The surface this nanobody covers is a mostly helical patch on a putative transcriptional regulator, where nonpolar side chains sit among charged ones and short loops border the helices. The binder reaches it with CDR2 and CDR3. All the structures and binding effects here come from computation, and none has been measured.

The target sequence: MIIKTKIKEYRAKTNMKQEELAALVGVRRETIGHLENGKYNPSLKLAFDIAKVFNTTVDDMFQIIDD

The starting nanobody, 121 residues long: EVQLVESGGGLVQAGGFLRLSCELRGSTLDSYAMAWFRQAPGKEREFVAGMAAITFYAEFVKGRFTISRDNAKSTVYLQMSSLKPEDTAIYFCARSDTIVPSLRSGFYSYWGRGTQVTVSS

Here is the predicted structure of the unmutated complex.
Amino acid sequence: MIIKTKIKEYRAKTNMKQEELAALVGVRRETIGHLENGKYNPSLKLAFDIAKVFNTTVDDMFQIIDD
Amino acid sequence: EVQLVESGGGLVQAGGFLRLSCELRGSTLDSYAMAWFRQAPGKEREFVAGMAAITFYAEFVKGRFTISRDNAKSTVYLQMSSLKPEDTAIYFCARSDTIVPSLRSGFYSYWGRGTQVTVSS
Repeated sequence: MIIKTKIKEYRAKTNMKQEELAALVGVRRETIGHLENGKYNPSLKLAFDIAKVFNTTVDDMFQIIDD
Repeated sequence: EVQLVESGGGLVQAGGFLRLSCELRGSTLDSYAMAWFRQAPGKEREFVAGMAAITFYAEFVKGRFTISRDNAKSTVYLQMSSLKPEDTAIYFCARSDTIVPSLRSGFYSYWGRGTQVTVSS
């Protein structure tokens, strides 16, 4: 099971750096990096907070992919 | 015309409390991203706290300040507690044209004139 995210796409649209998103949702920049690379499963709260930053839904932002 | 009017600043002793108000005139708050920034003498304007679909805070705040809103009064508040001399600055309220939050001052289109907060030791 792999979780693909649109975090990088949404950050690019809003010209937001990883460290800025990390500060907004209260995590380390490295956590955002791991999320973007599919190496970290976010908590439910973190997933909702990230989706809210970009005014979208969790299921738009995060997609479970069968490998 | 959109206007932001800050109030509630003043002189307070270290450890004290202040509540800053930012009234939005000429528009409703809606879901626009709102933020407080501050600028101390000789320093660049720095982010303090913000509100959009989430609330978010600069690291130095560490739970001492709380941002809130009253939609009926079109007002955003910054409740400041455990104030320190290094919190001395002019505090500015800002609003963007979008609902996406940002820590960057250049993201915000509307600015108040600021309210002075002075914390003595």

Numbering runs sequentially along each chain rather than following an antibody scheme. Each design is compared with the baseline, meaning the best design so far, and the swapped residues always belong to the binder.

Leu103Asp is predicted to make the binder less sticky toward the target. In the starting design, this CDR3 leucine rests against Leu24 on a target helix, and with aspartate the model cannot place the binder reliably. A carboxylate is a poor partner for leucine, and it may also be repelled by the target's nearby Glu20.

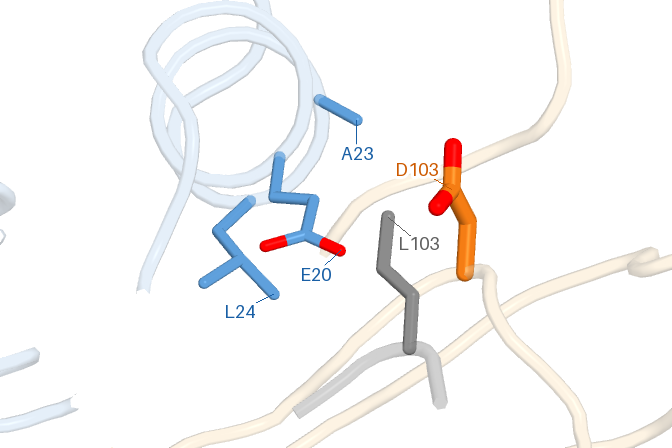
Leu103Asp near Glu20, Ala23 and Leu24, with the old side chain in gray, the new one in orange and the target's residues in blue. Dashes in these pictures mark polar contacts in a single prediction; only those that persist from model to model count as bonds in the text.

For Arg104Phe, predicted affinity is down. The CDR3 arginine lies against the target's Glu20, forms a salt bridge with it and hydrogen bonds to the backbone of target Asn15. Phenylalanine offers bulk but neither a charge nor a side-chain donor, which may be why no dependable binding position emerges. The starting design stays as the baseline.

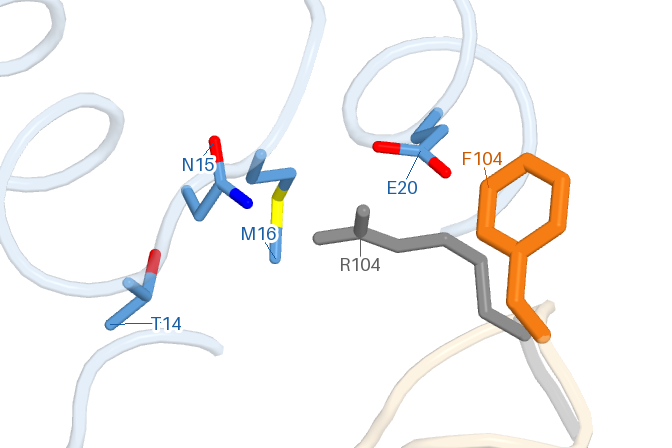
Arg104Phe laid onto the earlier design's pose, with target Thr14, Asn15, Met16 and Glu20.

Against the baseline, Ala53Ile + Ile99Val loses on predicted affinity. Ala53 in CDR2 touches the target's Lys52, while Ile99 in CDR3 touches the target's Asn55. One swap adds a branched side chain and the other trims a carbon away. The resulting complex is too uncertain to read, so I can't assign the loss to either one.

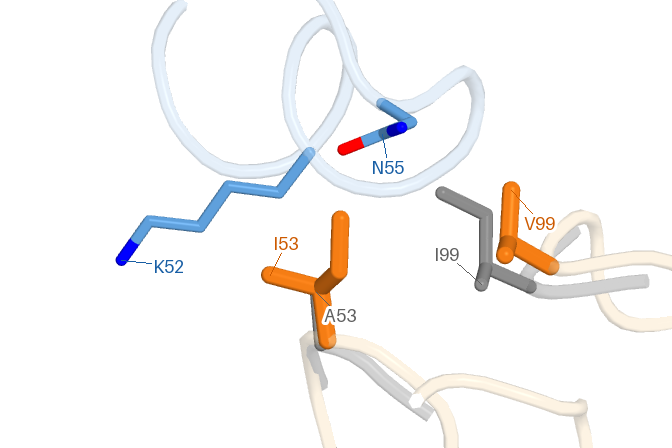
Ala53Ile + Ile99Val beside target Lys52 and Asn55.

With Arg104Ser on the binder, computed affinity decreases, and the pose is again uncertain. Serine can hydrogen bond, but it is uncharged and probably too short to replace arginine's links to target Glu20 and Asn15. Taken with the phenylalanine result, this suggests that a long, positive side chain matters here in the starting design.

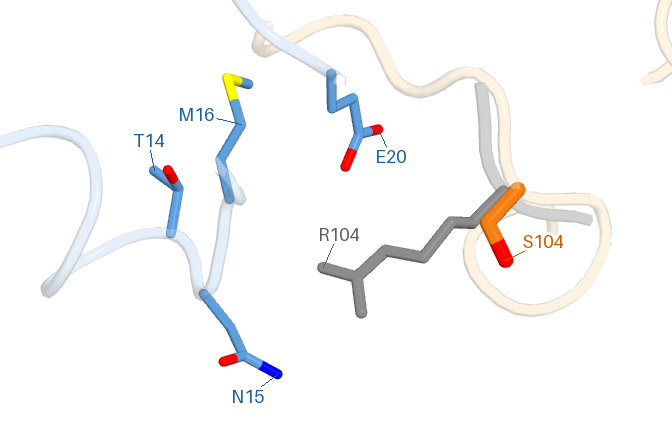
Arg104Ser with target Thr14, Asn15, Met16 and Glu20.

Leu103Ala leaves the binder less sticky in the prediction, with no well-defined docking. Alanine introduces no charge, so repulsion cannot be the whole story at this position. The simpler reading is that a methyl group cannot cover the target's Leu24 the way leucine does.

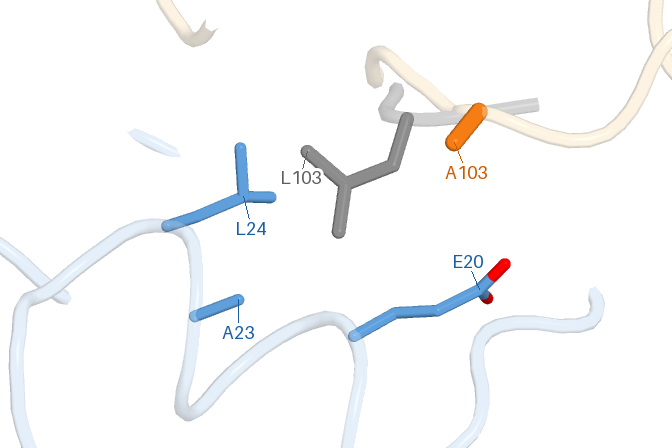
Leu103Ala near target Glu20, Ala23 and Leu24.

Ile54Gln sends modelled affinity down. This CDR2 isoleucine sits against Lys52 and Val53 near the end of a target helix, where it can meet both the valine and the hydrocarbon stem of the lysine. Glutamine puts a flexible, polar side chain in that spot. It plausibly fits less well, though the model gives no trustworthy arrangement to inspect.

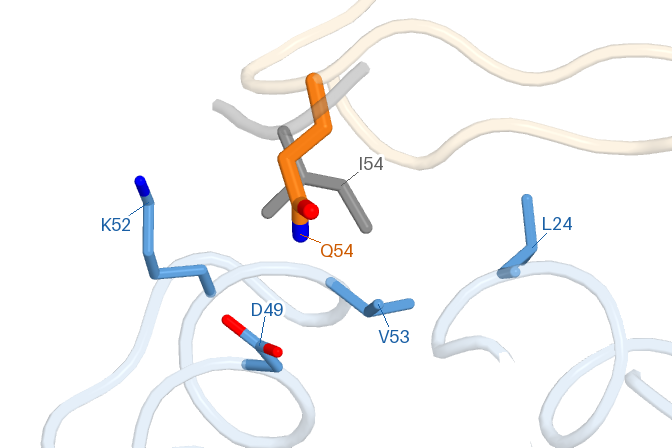
Ile54Gln with target Leu24, Asp49, Lys52 and Val53.

Compared with the baseline, Ala53Gly + Phe56Lys loses on computed affinity. Glycine removes the methyl group that touches target Lys52, and lysine replaces a CDR2 aromatic ring that leans on target Leu24. Either a looser loop or a charge beside a nonpolar patch could hurt. The binder's placement is unresolved, and the two effects can't be separated.

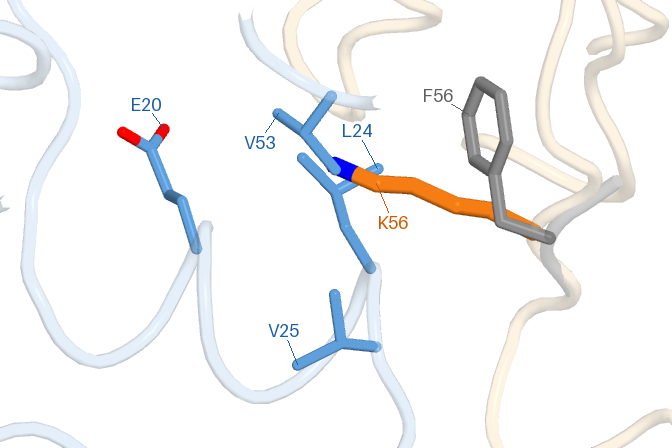
Phe56Lys laid onto the earlier design's pose, with target Glu20, Leu24, Val25 and Val53.

Putting Pro101Ser on the binder decreases predicted affinity. The CDR3 proline contacts the target's Leu24 and Val53, bridging two helices, whereas the serine variant finds no convincing pose. Proline supplies a compact nonpolar ring and restricts the backbone, and serine gives up both properties.

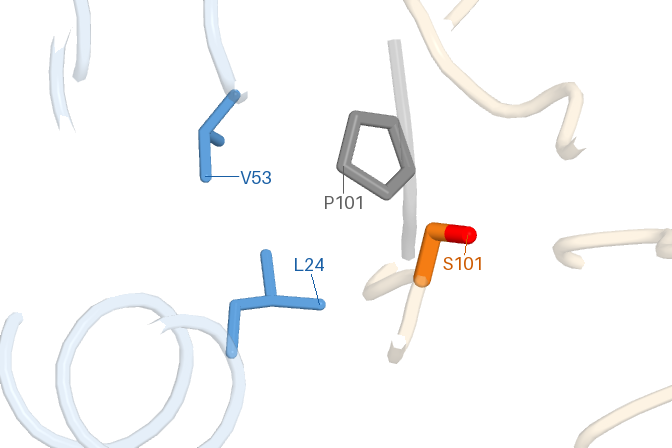
Pro101Ser beside target Leu24 and Val53.

Leu103His is expected to make the binder less sticky, and the model is unsure where it docks. Histidine has roughly the bulk needed to replace leucine against target Leu24, but it is flat and polar. Since aspartate and alanine also lose, I infer that this position needs both size and nonpolar character.

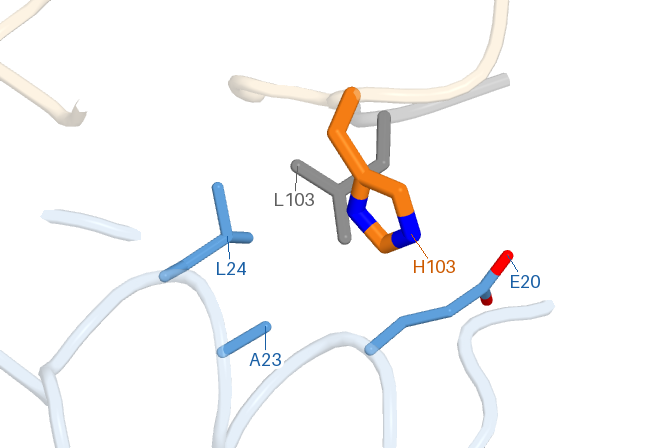
Leu103His near target Glu20, Ala23 and Leu24.

For Ser102Arg, predicted affinity is up by a large margin. Ser102 in CDR3 has no steady contact with the target. Arginine hydrogen bonds to the backbone of target Thr14 and Asn15, lies along Met16 and forms a salt bridge with Glu20. That seems a natural fit: backbone carbonyls at a helix end can accept its hydrogen bonds, methionine suits its stem, and glutamate complements its charge.

The neighbors adjust too. Binder Ile54 gains contact with target Leu24, and the backbone of binder Leu103 hydrogen bonds to Glu20. Meanwhile, binder Arg104 loses both its packing and its salt bridge with Glu20, so the new arginine effectively takes over that partner. This design becomes the baseline.

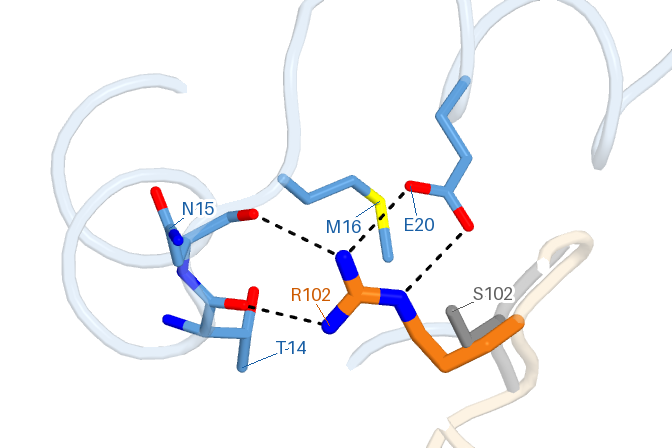
Ser102Arg with target Thr14, Asn15, Met16 and Glu20.

Against this new baseline, Pro101His loses heavily on predicted affinity. Proline's contacts with target Leu24 and Val53 give way to a complex the model cannot settle, even with Arg102 present. A larger, polar ring probably suits this nonpolar spot badly, and losing proline's rigidity could disturb the arginine next door.

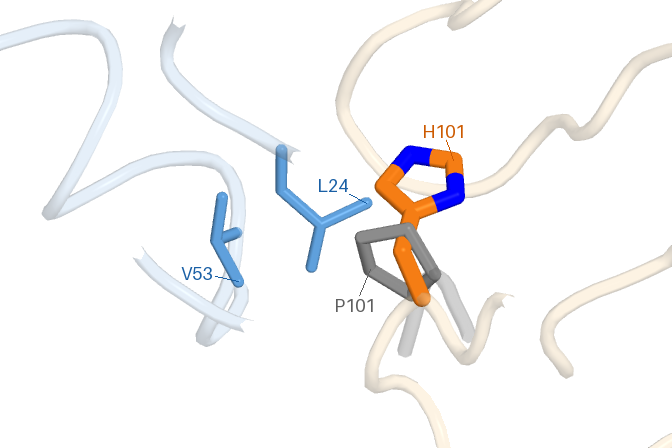
Pro101His beside target Leu24 and Val53.

With Pro101Leu on the binder, computed affinity decreases relative to the baseline, though less sharply. Where proline nestles against target Leu24 and Val53, leucine only grazes Met16, Glu20 and Leu24. Binder Phe56 picks up target Ala23, while binder Ala53 loses target Lys52. Being nonpolar is apparently not enough, and all the substitutions here point to proline's shape or backbone constraint. The baseline keeps it.

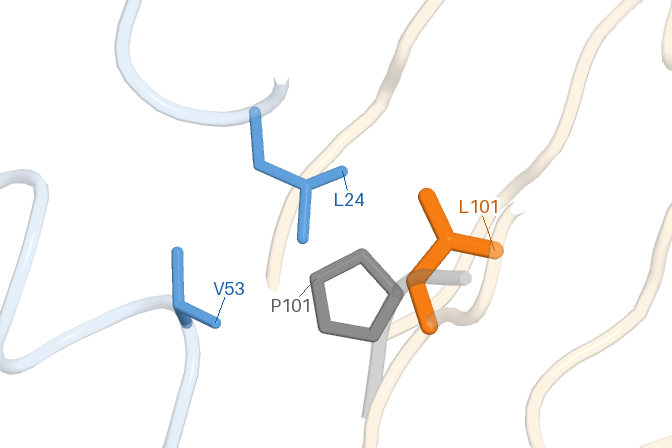
Pro101Leu beside target Leu24 and Val53.

Asp30Ser + Ala53Asn renders the binder stickier in the prediction. Position 30, in CDR1, makes no steady target contact with either side chain. Asn53 keeps alanine's contact with target Lys52 and adds a hydrogen bond to Asn55 in the adjoining target loop. A small amide suits that polar edge, making it the more visible explanation, but neither swap is tested alone and removing the aspartate's charge could contribute. Both go into the baseline.

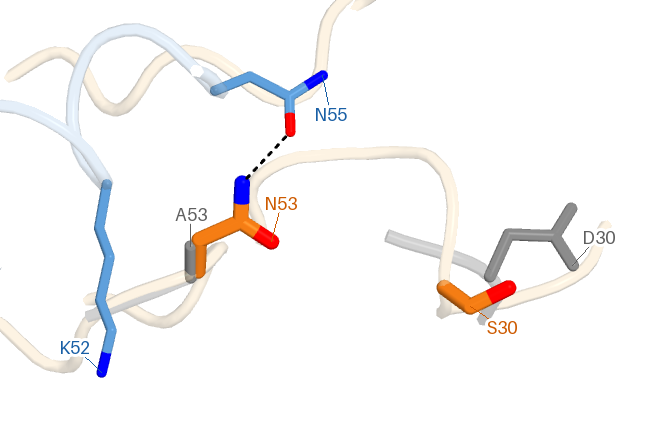
Ala53Asn + Asp30Ser, with target Lys52 and Asn55.

Val100Ile moves modelled affinity up. The CDR3 valine touches target Thr14, and isoleucine keeps that contact while also reaching target Phe54. The swap preserves branching next to the backbone and adds one carbon, which appears to fill nonpolar space beside the aromatic ring. Ile100 is carried forward.

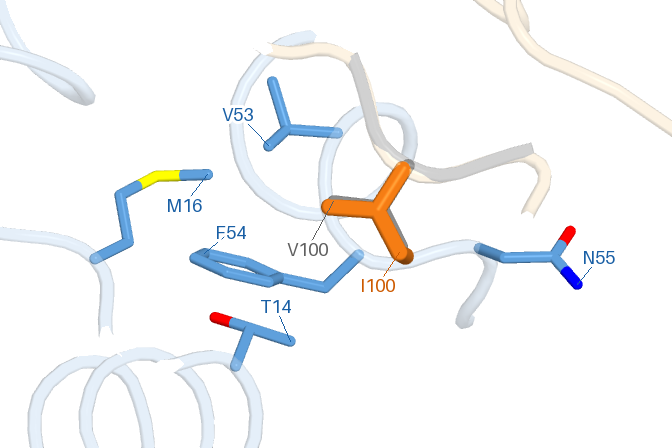
Val100Ile among target Thr14, Met16, Val53, Phe54 and Asn55.

Against the updated baseline, Ile54Thr + Ile100Leu loses badly on predicted affinity. Ile54 touches target Leu24, Lys52 and Val53, but threonine retains only Lys52. Binder Asn53 also loses its packing against Lys52 and a hydrogen bond to that residue's backbone. Leu100 still meets target Thr14 and Phe54, so the visible damage is in CDR2, although this design alone cannot say which swap causes it.

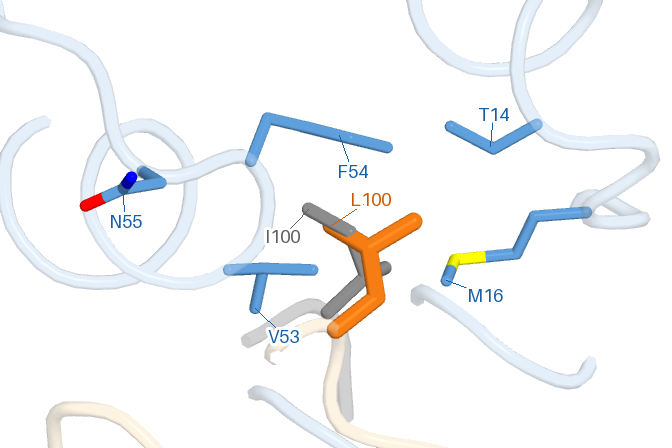
Ile100Leu among target Thr14, Met16, Val53, Phe54 and Asn55.

With Ile54Thr alone on the binder, computed affinity decreases relative to the baseline. Here threonine holds no steady target contact, giving up Leu24, Lys52 and Val53. Like glutamine, it brings polarity to a spot that seems to prefer hydrocarbon. The loss is smaller than for the paired swaps, which suggests that Leu100 adds a penalty in that combination, though its contacts don't explain why.

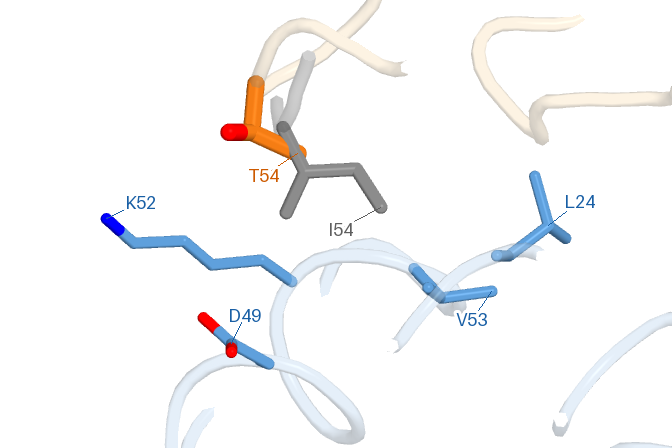
Ile54Thr with target Leu24, Asp49, Lys52 and Val53.

The best design overall is therefore the starting nanobody with Asp30Ser + Ala53Asn + Val100Ile + Ser102Arg. It is predicted to bind far better than the start, and its interface is modelled with confidence.

The final sequence: EVQLVESGGGLVQAGGFLRLSCELRGSTLSSYAMAWFRQAPGKEREFVAGMANITFYAEFVKGRFTISRDNAKSTVYLQMSSLKPEDTAIYFCARSDTIIPRLRSGFYSYWGRGTQVTVSS

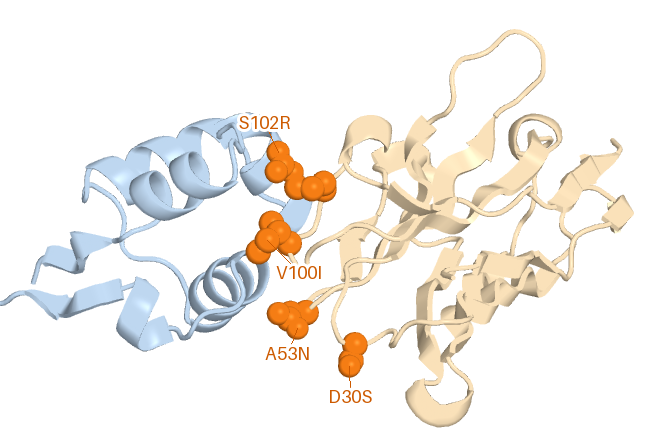
The whole final complex, with the target in pale blue, the binder in pale orange and the side chains that differ from the start as orange spheres.

For this target, the predictions favor nonpolar cover over its Leu24 and Val53, supplied by binder Ile54, Phe56, Pro101 and Leu103. Position 54 does best with isoleucine, 101 with proline's compact ring and 103 with a full-sized nonpolar side chain. Beside that core, they favor isoleucine at 100 to reach the target's Thr14 and Phe54. Binder Ile99 stays against target Asn55, but like Phe56 it is only changed alongside another residue, so its requirements are less certain.

At the polar edges, the largest predicted gain comes from arginine at 102, which engages the target's Glu20 and the backbone of Thr14 and Asn15. Binder Arg104 serves that area in the starting design but is not among the final contacts. Asparagine at 53 offers hydrogen bonds to target Asn55 and the Lys52 backbone, with the caveat that it arrives together with Ser30. What the predictions disfavor is polarity at 54 or 103, shrinking 103, replacing Pro101, and leaving Glu20 without a positively charged partner.